The target, copper resistance protein CopC from a Betaproteobacteria bacterium: MDDALRTVFVAGALIAGDAGAADGEFRFSIAAGKFDEHCVKLEAGRAMAYRFDASAPVDFNVHHHRGKDVVYPVKREATRRLAATFRAKATDDYCLMWENKGAATVTVEGRVDRR

The starting antibody Fv: VH: DVQLQESGPSLVKPSQTLSLTCSVTGDSVSRLSASWIRKFPGNRLEYMGYVESSGNTNYNPSLKSRISITRDTSKNQYYLDLNSVTTEDTATYYCANLNGKYWGQGTLVTVSA VL: DIVLTQSPATLSVTPGNSVSLSCRASQSVEKGVHWYQQKSHESPRLLIKFADELMSGIPSRFSGSGSGTDFTLSINSVETEDFGMYFCQQNYDINPTFGGGTKLEIK

In silico complex, binder last:
Amino acid sequence: MDDALRTVFVAGALIAGDAGAADGEFRFSIAAGKFDEHCVKLEAGRAMAYRFDASAPVDFNVHHHRGKDVVYPVKREATRRLAATFRAKATDDYCLMWENKGAATVTVEGRVDRR
Amino acid sequence: DVQLQESGPSLVKPSQTLSLTCSVTGDSVSRLSASWIRKFPGNRLEYMGYVESSGNTNYNPSLKSRISITRDTSKNQYYLDLNSVTTEDTATYYCANLNGKYWGQGTLVTVSA
Amino acid sequence: DIVLTQSPATLSVTPGNSVSLSCRASQSVEKGVHWYQQKSHESPRLLIKFADELMSGIPSRFSGSGSGTDFTLSINSVETEDFGMYFCQQNYDINPTFGGGTKLEIK
Repeated sequence: MDDALRTVFVAGALIAGDAGAADGEFRFSIAAGKFDEHCVKLEAGRAMAYRFDASAPVDFNVHHHRGKDVVYPVKREATRRLAATFRAKATDDYCLMWENKGAATVTVEGRVDRR
Repeated sequence: DVQLQESGPSLVKPSQTLSLTCSVTGDSVSRLSASWIRKFPGNRLEYMGYVESSGNTNYNPSLKSRISITRDTSKNQYYLDLNSVTTEDTATYYCANLNGKYWGQGTLVTVSA
Repeated sequence: DIVLTQSPATLSVTPGNSVSLSCRASQSVEKGVHWYQQKSHESPRLLIKFADELMSGIPSRFSGSGSGTDFTLSINSVETEDFGMYFCQQNYDINPTFGGGTKLEIK
């Protein structure tokens, strides 16, 4: 009897995007001259803990948008690894971004956990 | 604290499918990634493939026609299926997360008639 | 596939001496090499990421170096707990591969 209620909408769970997919482990292969990014939504006052390691130096930032402006609360150049916590001052989508300005493919591994 | 544990048959007959389970506690498979790795007699390691937190998979080309790696988020498990096994598939099978920090204990699978 | 060749296959050492283990890649993998230790009846343990990044909790007598095709794991003043197998793994390519391993044993 209770099973009928449990099967009502299982398909909907795969949709929209499991926002939980934004948390957790990631691995990117970034071609020379390219970038990749990983975005999560943070409510004002909430934080994300993140860490990454890279096979070669990358330029890293955390950014979000205010209207037409791009705001960069975190920027690091030529970095192979970082571990930090970022606290949002405003509710928004915040993107971790890695840019490969080198000549060869770079692998970036890490994880993000919202707090 | 993340823990991985392999389970499945210890003996499989040639030509059958080897099916293994990796049970996860301490985190969700929707946030982790997993690799399957095996160690042959003689201490040779082979990377079989992985599934990312996104659900995307990549397989070792030498196994690509025979291997499938899947997951079930409701059971918090990863699965390995290896089709058409031979005695050369006898190995200890491990699940690990993609960055290699967490490993299961390993399970020995013998393929024998 | 990128082939990793580890040498020597077996390395006998008296505790207290220092050793270096070699891993050579068939093509450049930048710093995309990891090092694992595996003791008898245990799972592999990640020691070094990306050629030279020591994992938390690994003793400082372990260190890694190299880039491109030649990589070295160094153990300064080997202790009895260090005996076992050592594997390099490249994580540069979409298809990771392992080296054949070096057995570190007591002389």

The site lay mostly across the target's strands and mixed acidic residues (Glu25, Asp53, Glu109) with basic ones (Arg27, Arg80, Arg81, Arg111). The heavy chain covered Asp23 to Glu25, the light chain covered Asp53 to Ser55 and Thr105 to Glu109, and both met Arg27. Antibody residues are marked heavy or light and numbered sequentially along each chain; unmarked residues are the target's. Every structure and binding verdict here was computed, not measured.

The first candidate put glutamate in place of light Asn91, which hydrogen-bonded to Arg27, Thr107 and Glu109. It came out behind the starting design in the prediction. No reliable binding geometry emerged, perhaps because the new carboxylate would have sat close to that of Glu109.

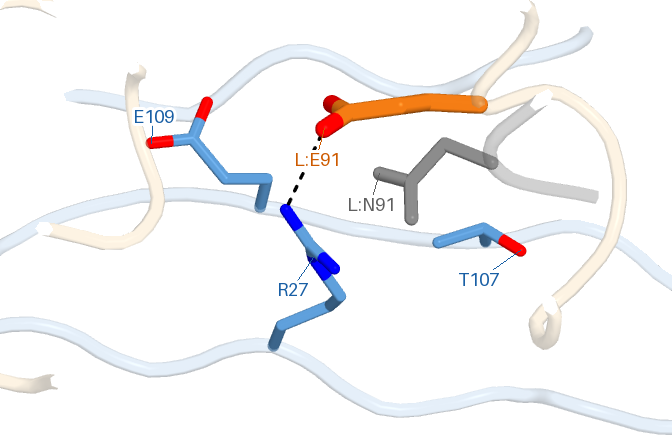
Glutamate in place of light Asn91 near Arg27, Thr107 and Glu109, with the old side chain gray, the new one orange and target residues blue. Each close-up shows one of several predicted models, with close polar atoms joined by dashes; some don't hold up in repeat predictions, and the text doesn't count them.

Phenylalanine in place of heavy Leu32, which lay against Glu25, came with isoleucine in place of light Phe50, which covered Asp53 to Ser55 and Glu109 and bonded through its backbone to Arg80. The pair was expected to reduce affinity. The complex could not be modelled with confidence, and neither substitution could be singled out.

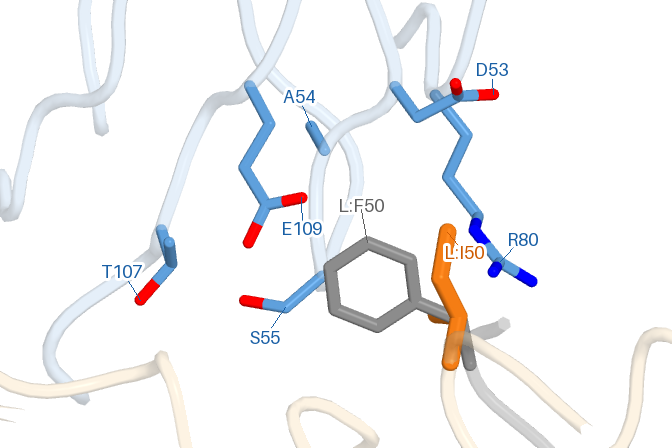
Isoleucine in place of light Phe50, with Asp53, Ser55, Arg80 and Glu109.

Next came asparagine in place of heavy Ser54 and phenylalanine in place of light Pro96, neither of which had steadily touched the target. This candidate came out far ahead in the prediction and became the parent sequence, the base for further substitutions. Heavy Asn54 stayed clear, while light Phe96 rested against Arg27, although heavy Tyr50 and light Asn91 each lost a hydrogen bond to that arginine. Aromatic rings pair well with guanidinium groups, making the phenylalanine the likelier contributor, but it was not tested alone.

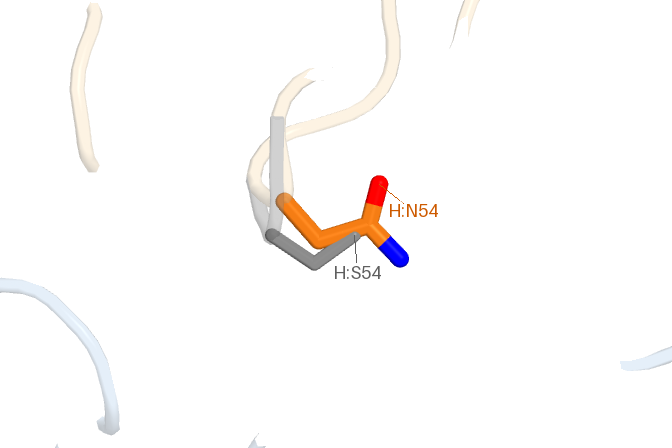
Asparagine in place of heavy Ser54, with no target residue near enough to draw.

Valine in place of heavy Asn97, a hydrogen-bond partner of Glu25, was combined with alanine in place of light Tyr92, which leaned on Thr105. Predicted affinity fell sharply, and no dependable complex formed. Losing either the polar amide or the ring's broad surface could have been responsible.

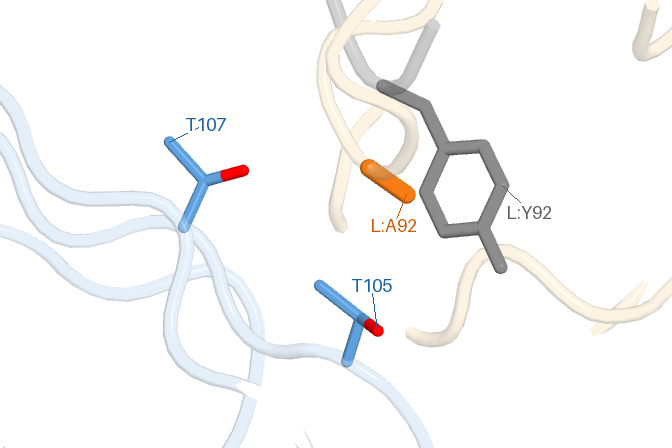
Alanine in place of light Tyr92, beside Thr105 and Thr107.

Serine in place of light Glu30, which lay against Ala104, was tried alone. It was expected to enhance affinity and joined the parent sequence. The serine only grazed Thr105, so the benefit may have come from removing a charge that had no partner.

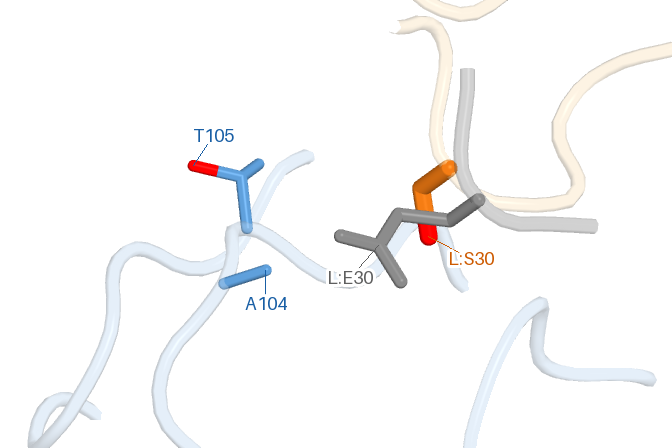
Serine in place of light Glu30, near Ala104 and Thr105.

Glutamine in place of light Lys31 removed a positive charge close to Arg80. The prediction was about level, and the parent sequence stayed. The antibody shifted, with the glutamine hydrogen-bonding to Arg80 and pairing backbones with Ser55, yet these attractive-looking contacts brought no net gain.

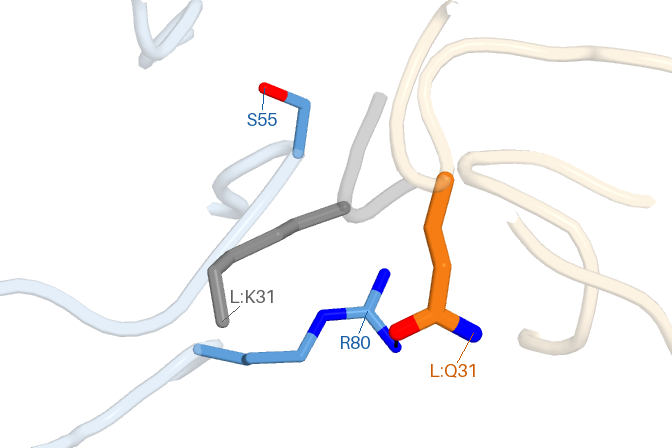
Glutamine in place of light Lys31, with Ser55 and Arg80.

Asparagine in place of the same light Lys31 near Arg80 came with glutamine in place of heavy Asp27, which formed a salt bridge with Arg111. The candidate fell far behind in the prediction, with no trustworthy placement on the target. Since light 31 had tolerated another amide, the lost salt bridge was the stronger suspect, though unproven.

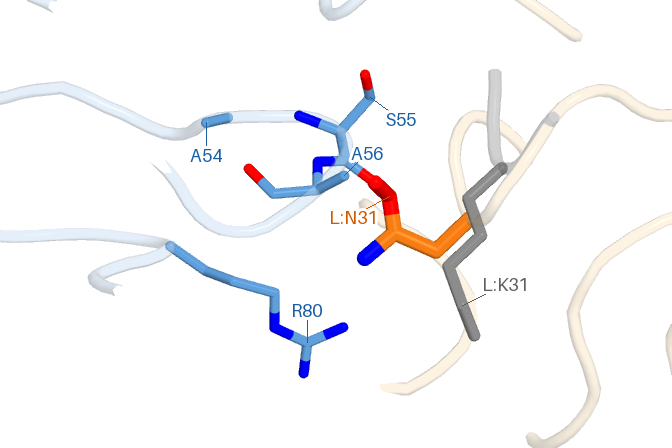
Asparagine in place of light Lys31, near Ala54, Ser55 and Arg80.

Another candidate carried arginine in place of heavy Ser30, which brushed Asp23; tryptophan in place of light Phe50, which covered Asp53 to Ser55, Thr107 and Glu109; and lysine in place of light Tyr92, which touched Thr105. Together they were expected to reduce affinity. The tryptophan kept most of the old contacts and hydrogen-bonded to Asp53, but neither new basic residue found a steady partner. Giving up the Thr105 contact may have contributed.

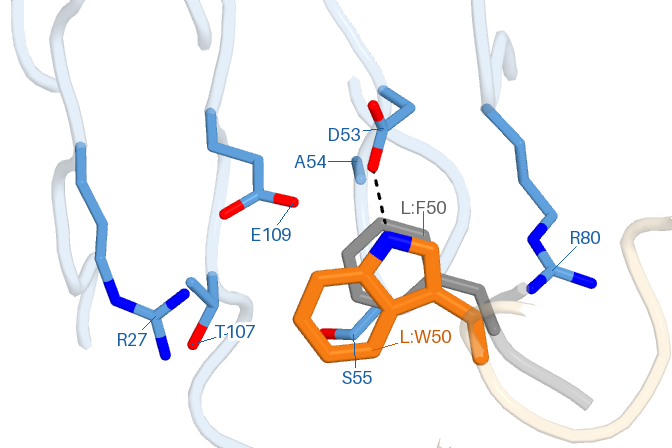
Tryptophan in place of light Phe50, among Asp53, Ser55, Arg80, Thr107 and Glu109.

Leucine in place of heavy Arg31 accompanied lysine in place of light Ile94, which had no steady contact. The arginine had lain along Asp23 and Gly24, paired backbones with Glu25 and sat near the like-charged Arg111. The prediction put this candidate ahead, and both substitutions were kept. Heavy Leu31 preserved the packing and backbone bond, light Lys94 stayed off the target, and heavy Asn97 lost its bond to Glu25. Relief of repulsion from Arg111 was a plausible, though not isolated, explanation.

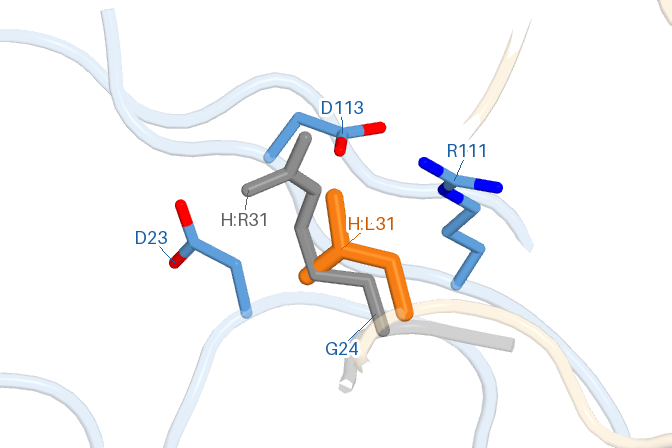
Leucine in place of heavy Arg31, with Asp23, Gly24 and Arg111.

Lysine in place of that heavy Leu31, beside Asp23 to Glu25, was then tried with histidine in place of heavy Asn99, which skimmed Glu25 and Glu109, and tyrosine in place of light Asn91, which contacted Arg27. The combination was expected to enhance affinity and became the parent sequence. Heavy Lys31 kept the leucine's contacts without crowding Arg111. Heavy His99 settled against Glu25, Glu109 and Gly110 and bonded to the Phe26 backbone, while light Tyr91 lay against and hydrogen-bonded to both Arg27 and Glu109. Heavy Ser33 and heavy Asn97 also gained bonds to Glu25. The larger polar rings probably filled space that the asparagines had left open.

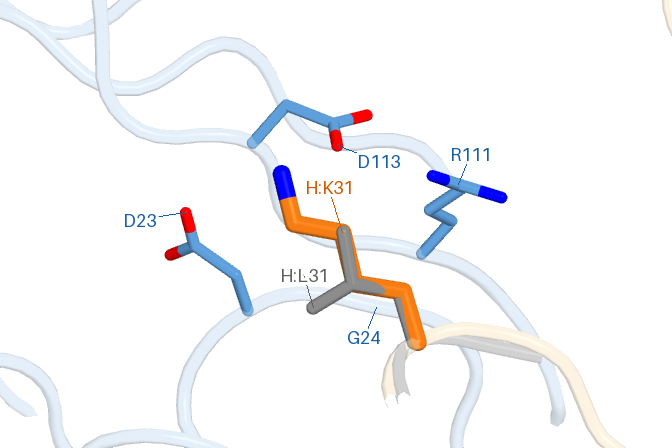
Lysine in place of heavy Leu31 near Asp23, Gly24 and Arg111, with the old binder laid onto the new pose.

Glutamate in place of heavy Asp27, the partner of Arg111, was paired with leucine in place of light Ser30, which grazed Thr105. This came out behind in the prediction. The salt bridge survived, but the longer acid approached Asp113, and the leucine met Ser55 and Ala104. The antibody shifted and lost some contacts with Glu25 and Arg27, suggesting that extra length at the edges had disturbed the centre.

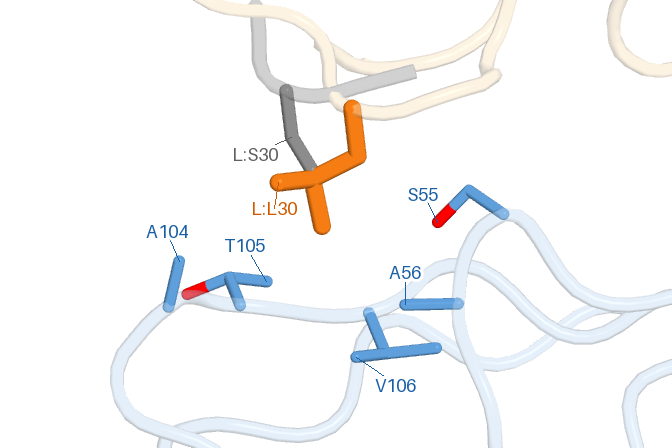
Leucine in place of light Ser30, near Ser55, Ala104 and Thr105.

Proline in place of heavy Lys31, whose backbone bonded to Glu25, came with leucine in place of light Phe50, spread over Asp53 to Ser55, Thr107 and Glu109. A large reduction in affinity was expected, and the binding geometry was left unresolved. Proline restricts the backbone and lacks an amide hydrogen, while leucine lacks a flat ring; either could have mattered.

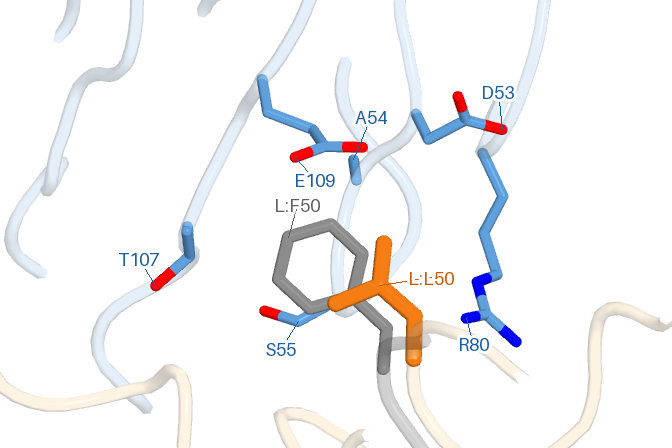
Leucine in place of light Phe50, with Asp53, Ser55, Thr107 and Glu109.

Asparagine in place of light Lys49 altered a framework residue that formed salt bridges with Asp53 and Glu109. The candidate trailed the parent sequence in the prediction. The asparagine hydrogen-bonded to Arg81 instead, and bonds from heavy Ser33 to Glu25 and light Tyr91 to Arg27 disappeared. A short neutral amide apparently could not replace a long cation between these acids.

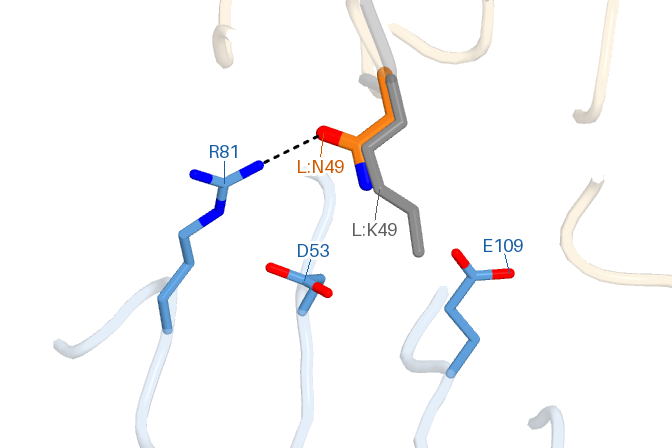
Asparagine in place of light Lys49, with Asp53, Arg81 and Glu109.

The next candidate had leucine in place of heavy Ser53, which bonded to the Glu25 backbone; serine in place of light Asp52, the salt-bridge partner of Arg80; and tyrosine in place of light Phe96, which rested on Arg27. It came out far behind in the prediction. The tyrosine added a hydrogen bond to Arg27, but the leucine merely touched Gly24, light Ser52 lost contact, and heavy Ser33 released Glu25. The polar losses at Glu25 and Arg80 probably outweighed the gain.

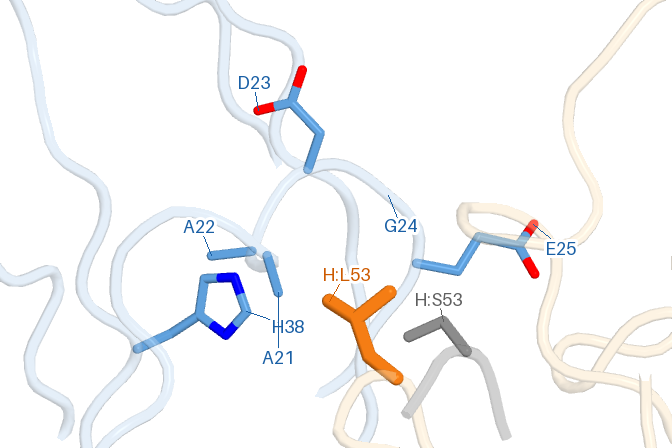
Leucine in place of heavy Ser53, near Asp23, Gly24 and Glu25.

Tyrosine in place of heavy Ser53, again removing the hydroxyl bonded to the Glu25 backbone, was joined by threonine in place of light Tyr91, which spanned Arg27 and Glu109. The expected effect was reduced affinity. Heavy Tyr53 lay against Glu25 without bonding, and light Thr91 kept only a backbone bond to Arg27. One seemed too bulky for the old interaction and the other too short.

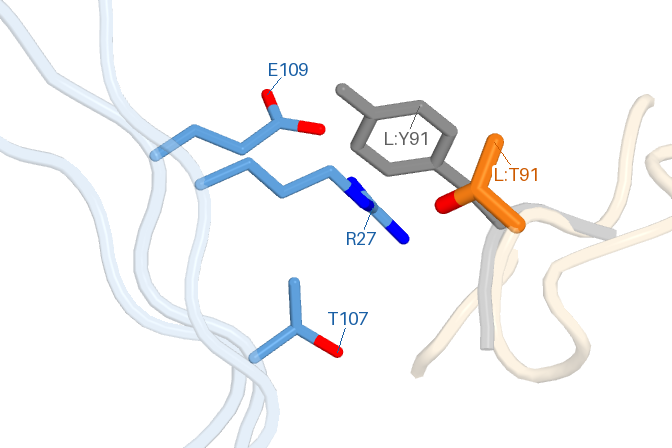
Threonine in place of light Tyr91, with Arg27, Thr107 and Glu109.

Asparagine went back in place of both heavy His99, which met Glu25, Phe26, Glu109 and Gly110, and light Tyr91, between Arg27 and Glu109. The prediction placed this reversal behind. Heavy Asn99 only skimmed the surface, and light Asn91 held just the backbone bond to Arg27. Because heavy Lys31 remained, the result supported the two rings as a pair, without separating them.

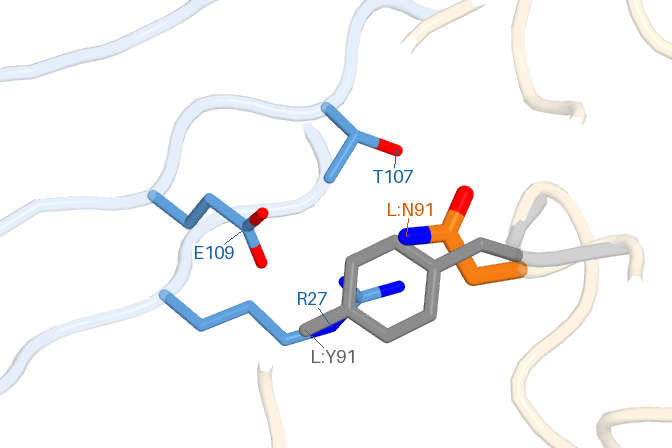
Asparagine in place of light Tyr91, beside Arg27, Thr107 and Glu109.

Arginine in place of heavy Lys31, along Asp23 to Glu25, was tested with leucine in place of light Tyr91, the link between Arg27 and Glu109. This too was expected to reduce affinity. The antibody shifted, the arginine again approached Arg111, and the leucine made only backbone bonds to Arg27 and Thr107. Renewed repulsion and the missing phenol ring were both plausible causes.

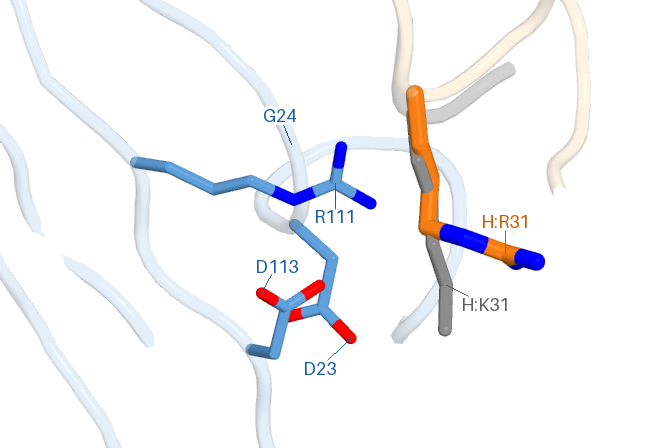
Arginine in place of heavy Lys31, with Asp23, Gly24 and Arg111.

Phenylalanine in place of heavy Asn97 removed the amide bonded to Glu25. On its own, it left the candidate far behind in the prediction. The ring found no steady contact, and heavy Leu32 and heavy Ser33 lost interactions with Glu25, although heavy His99 traded packing for a hydrogen bond there. As the earlier valine had hinted, this position seemed to need a compact polar side chain.

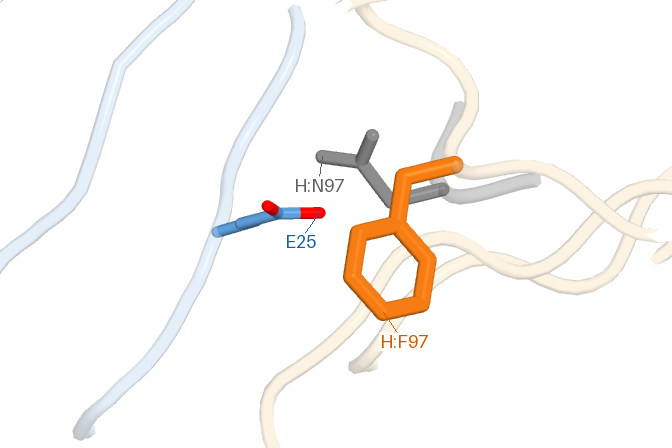
Phenylalanine in place of heavy Asn97, beside Glu25.

The best design was the parent sequence carrying heavy Lys31, Asn54 and His99 and light Ser30, Tyr91, Lys94 and Phe96. It came out far ahead of the start in the prediction, with a confidently modelled interface.

Its sequence: VH: DVQLQESGPSLVKPSQTLSLTCSVTGDSVSKLSASWIRKFPGNRLEYMGYVESNGNTNYNPSLKSRISITRDTSKNQYYLDLNSVTTEDTATYYCANLHGKYWGQGTLVTVSA VL: DIVLTQSPATLSVTPGNSVSLSCRASQSVSKGVHWYQQKSHESPRLLIKFADELMSGIPSRFSGSGSGTDFTLSINSVETEDFGMYFCQQYYDKNFTFGGGTKLEIK

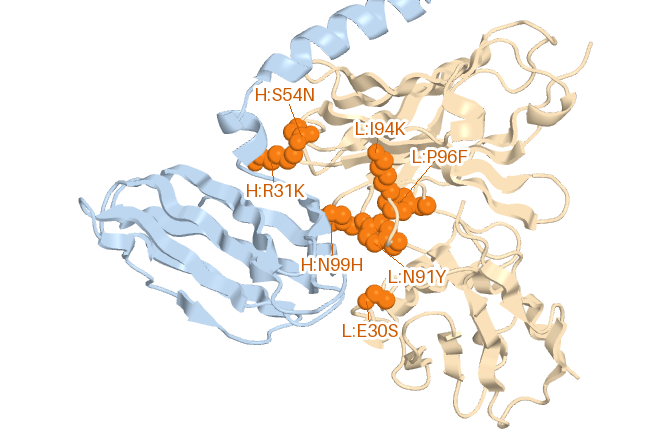
The final complex, with the target pale blue, the binder pale orange and side chains that differ from the start as orange spheres.

The predictions favored surrounding Glu25 with compact hydrogen-bonding side chains at heavy 33, 53 and 97, with histidine alongside at heavy 99. Around Arg27 and Glu109 they favored rings: tyrosine at light 91, able to bond to both, and phenylalanine at light 96. The preferred design also kept light Phe50 over Asp53 to Ser55 and light Tyr92 on Thr105. It matched charges through light Lys49 against Asp53 and Glu109, heavy Asp27 against Arg111 and light Asp52 against Arg80, and had a small neutral residue at light 30.

The predictions disfavored an acid at light 91, a bulky hydrophobe at heavy 97 and the loss of light Lys49, each shown by a single substitution. Bulk at heavy 53, aliphatic residues at light 50, and arginine or proline at heavy 31 also looked worth avoiding, though that evidence came only from combined substitutions.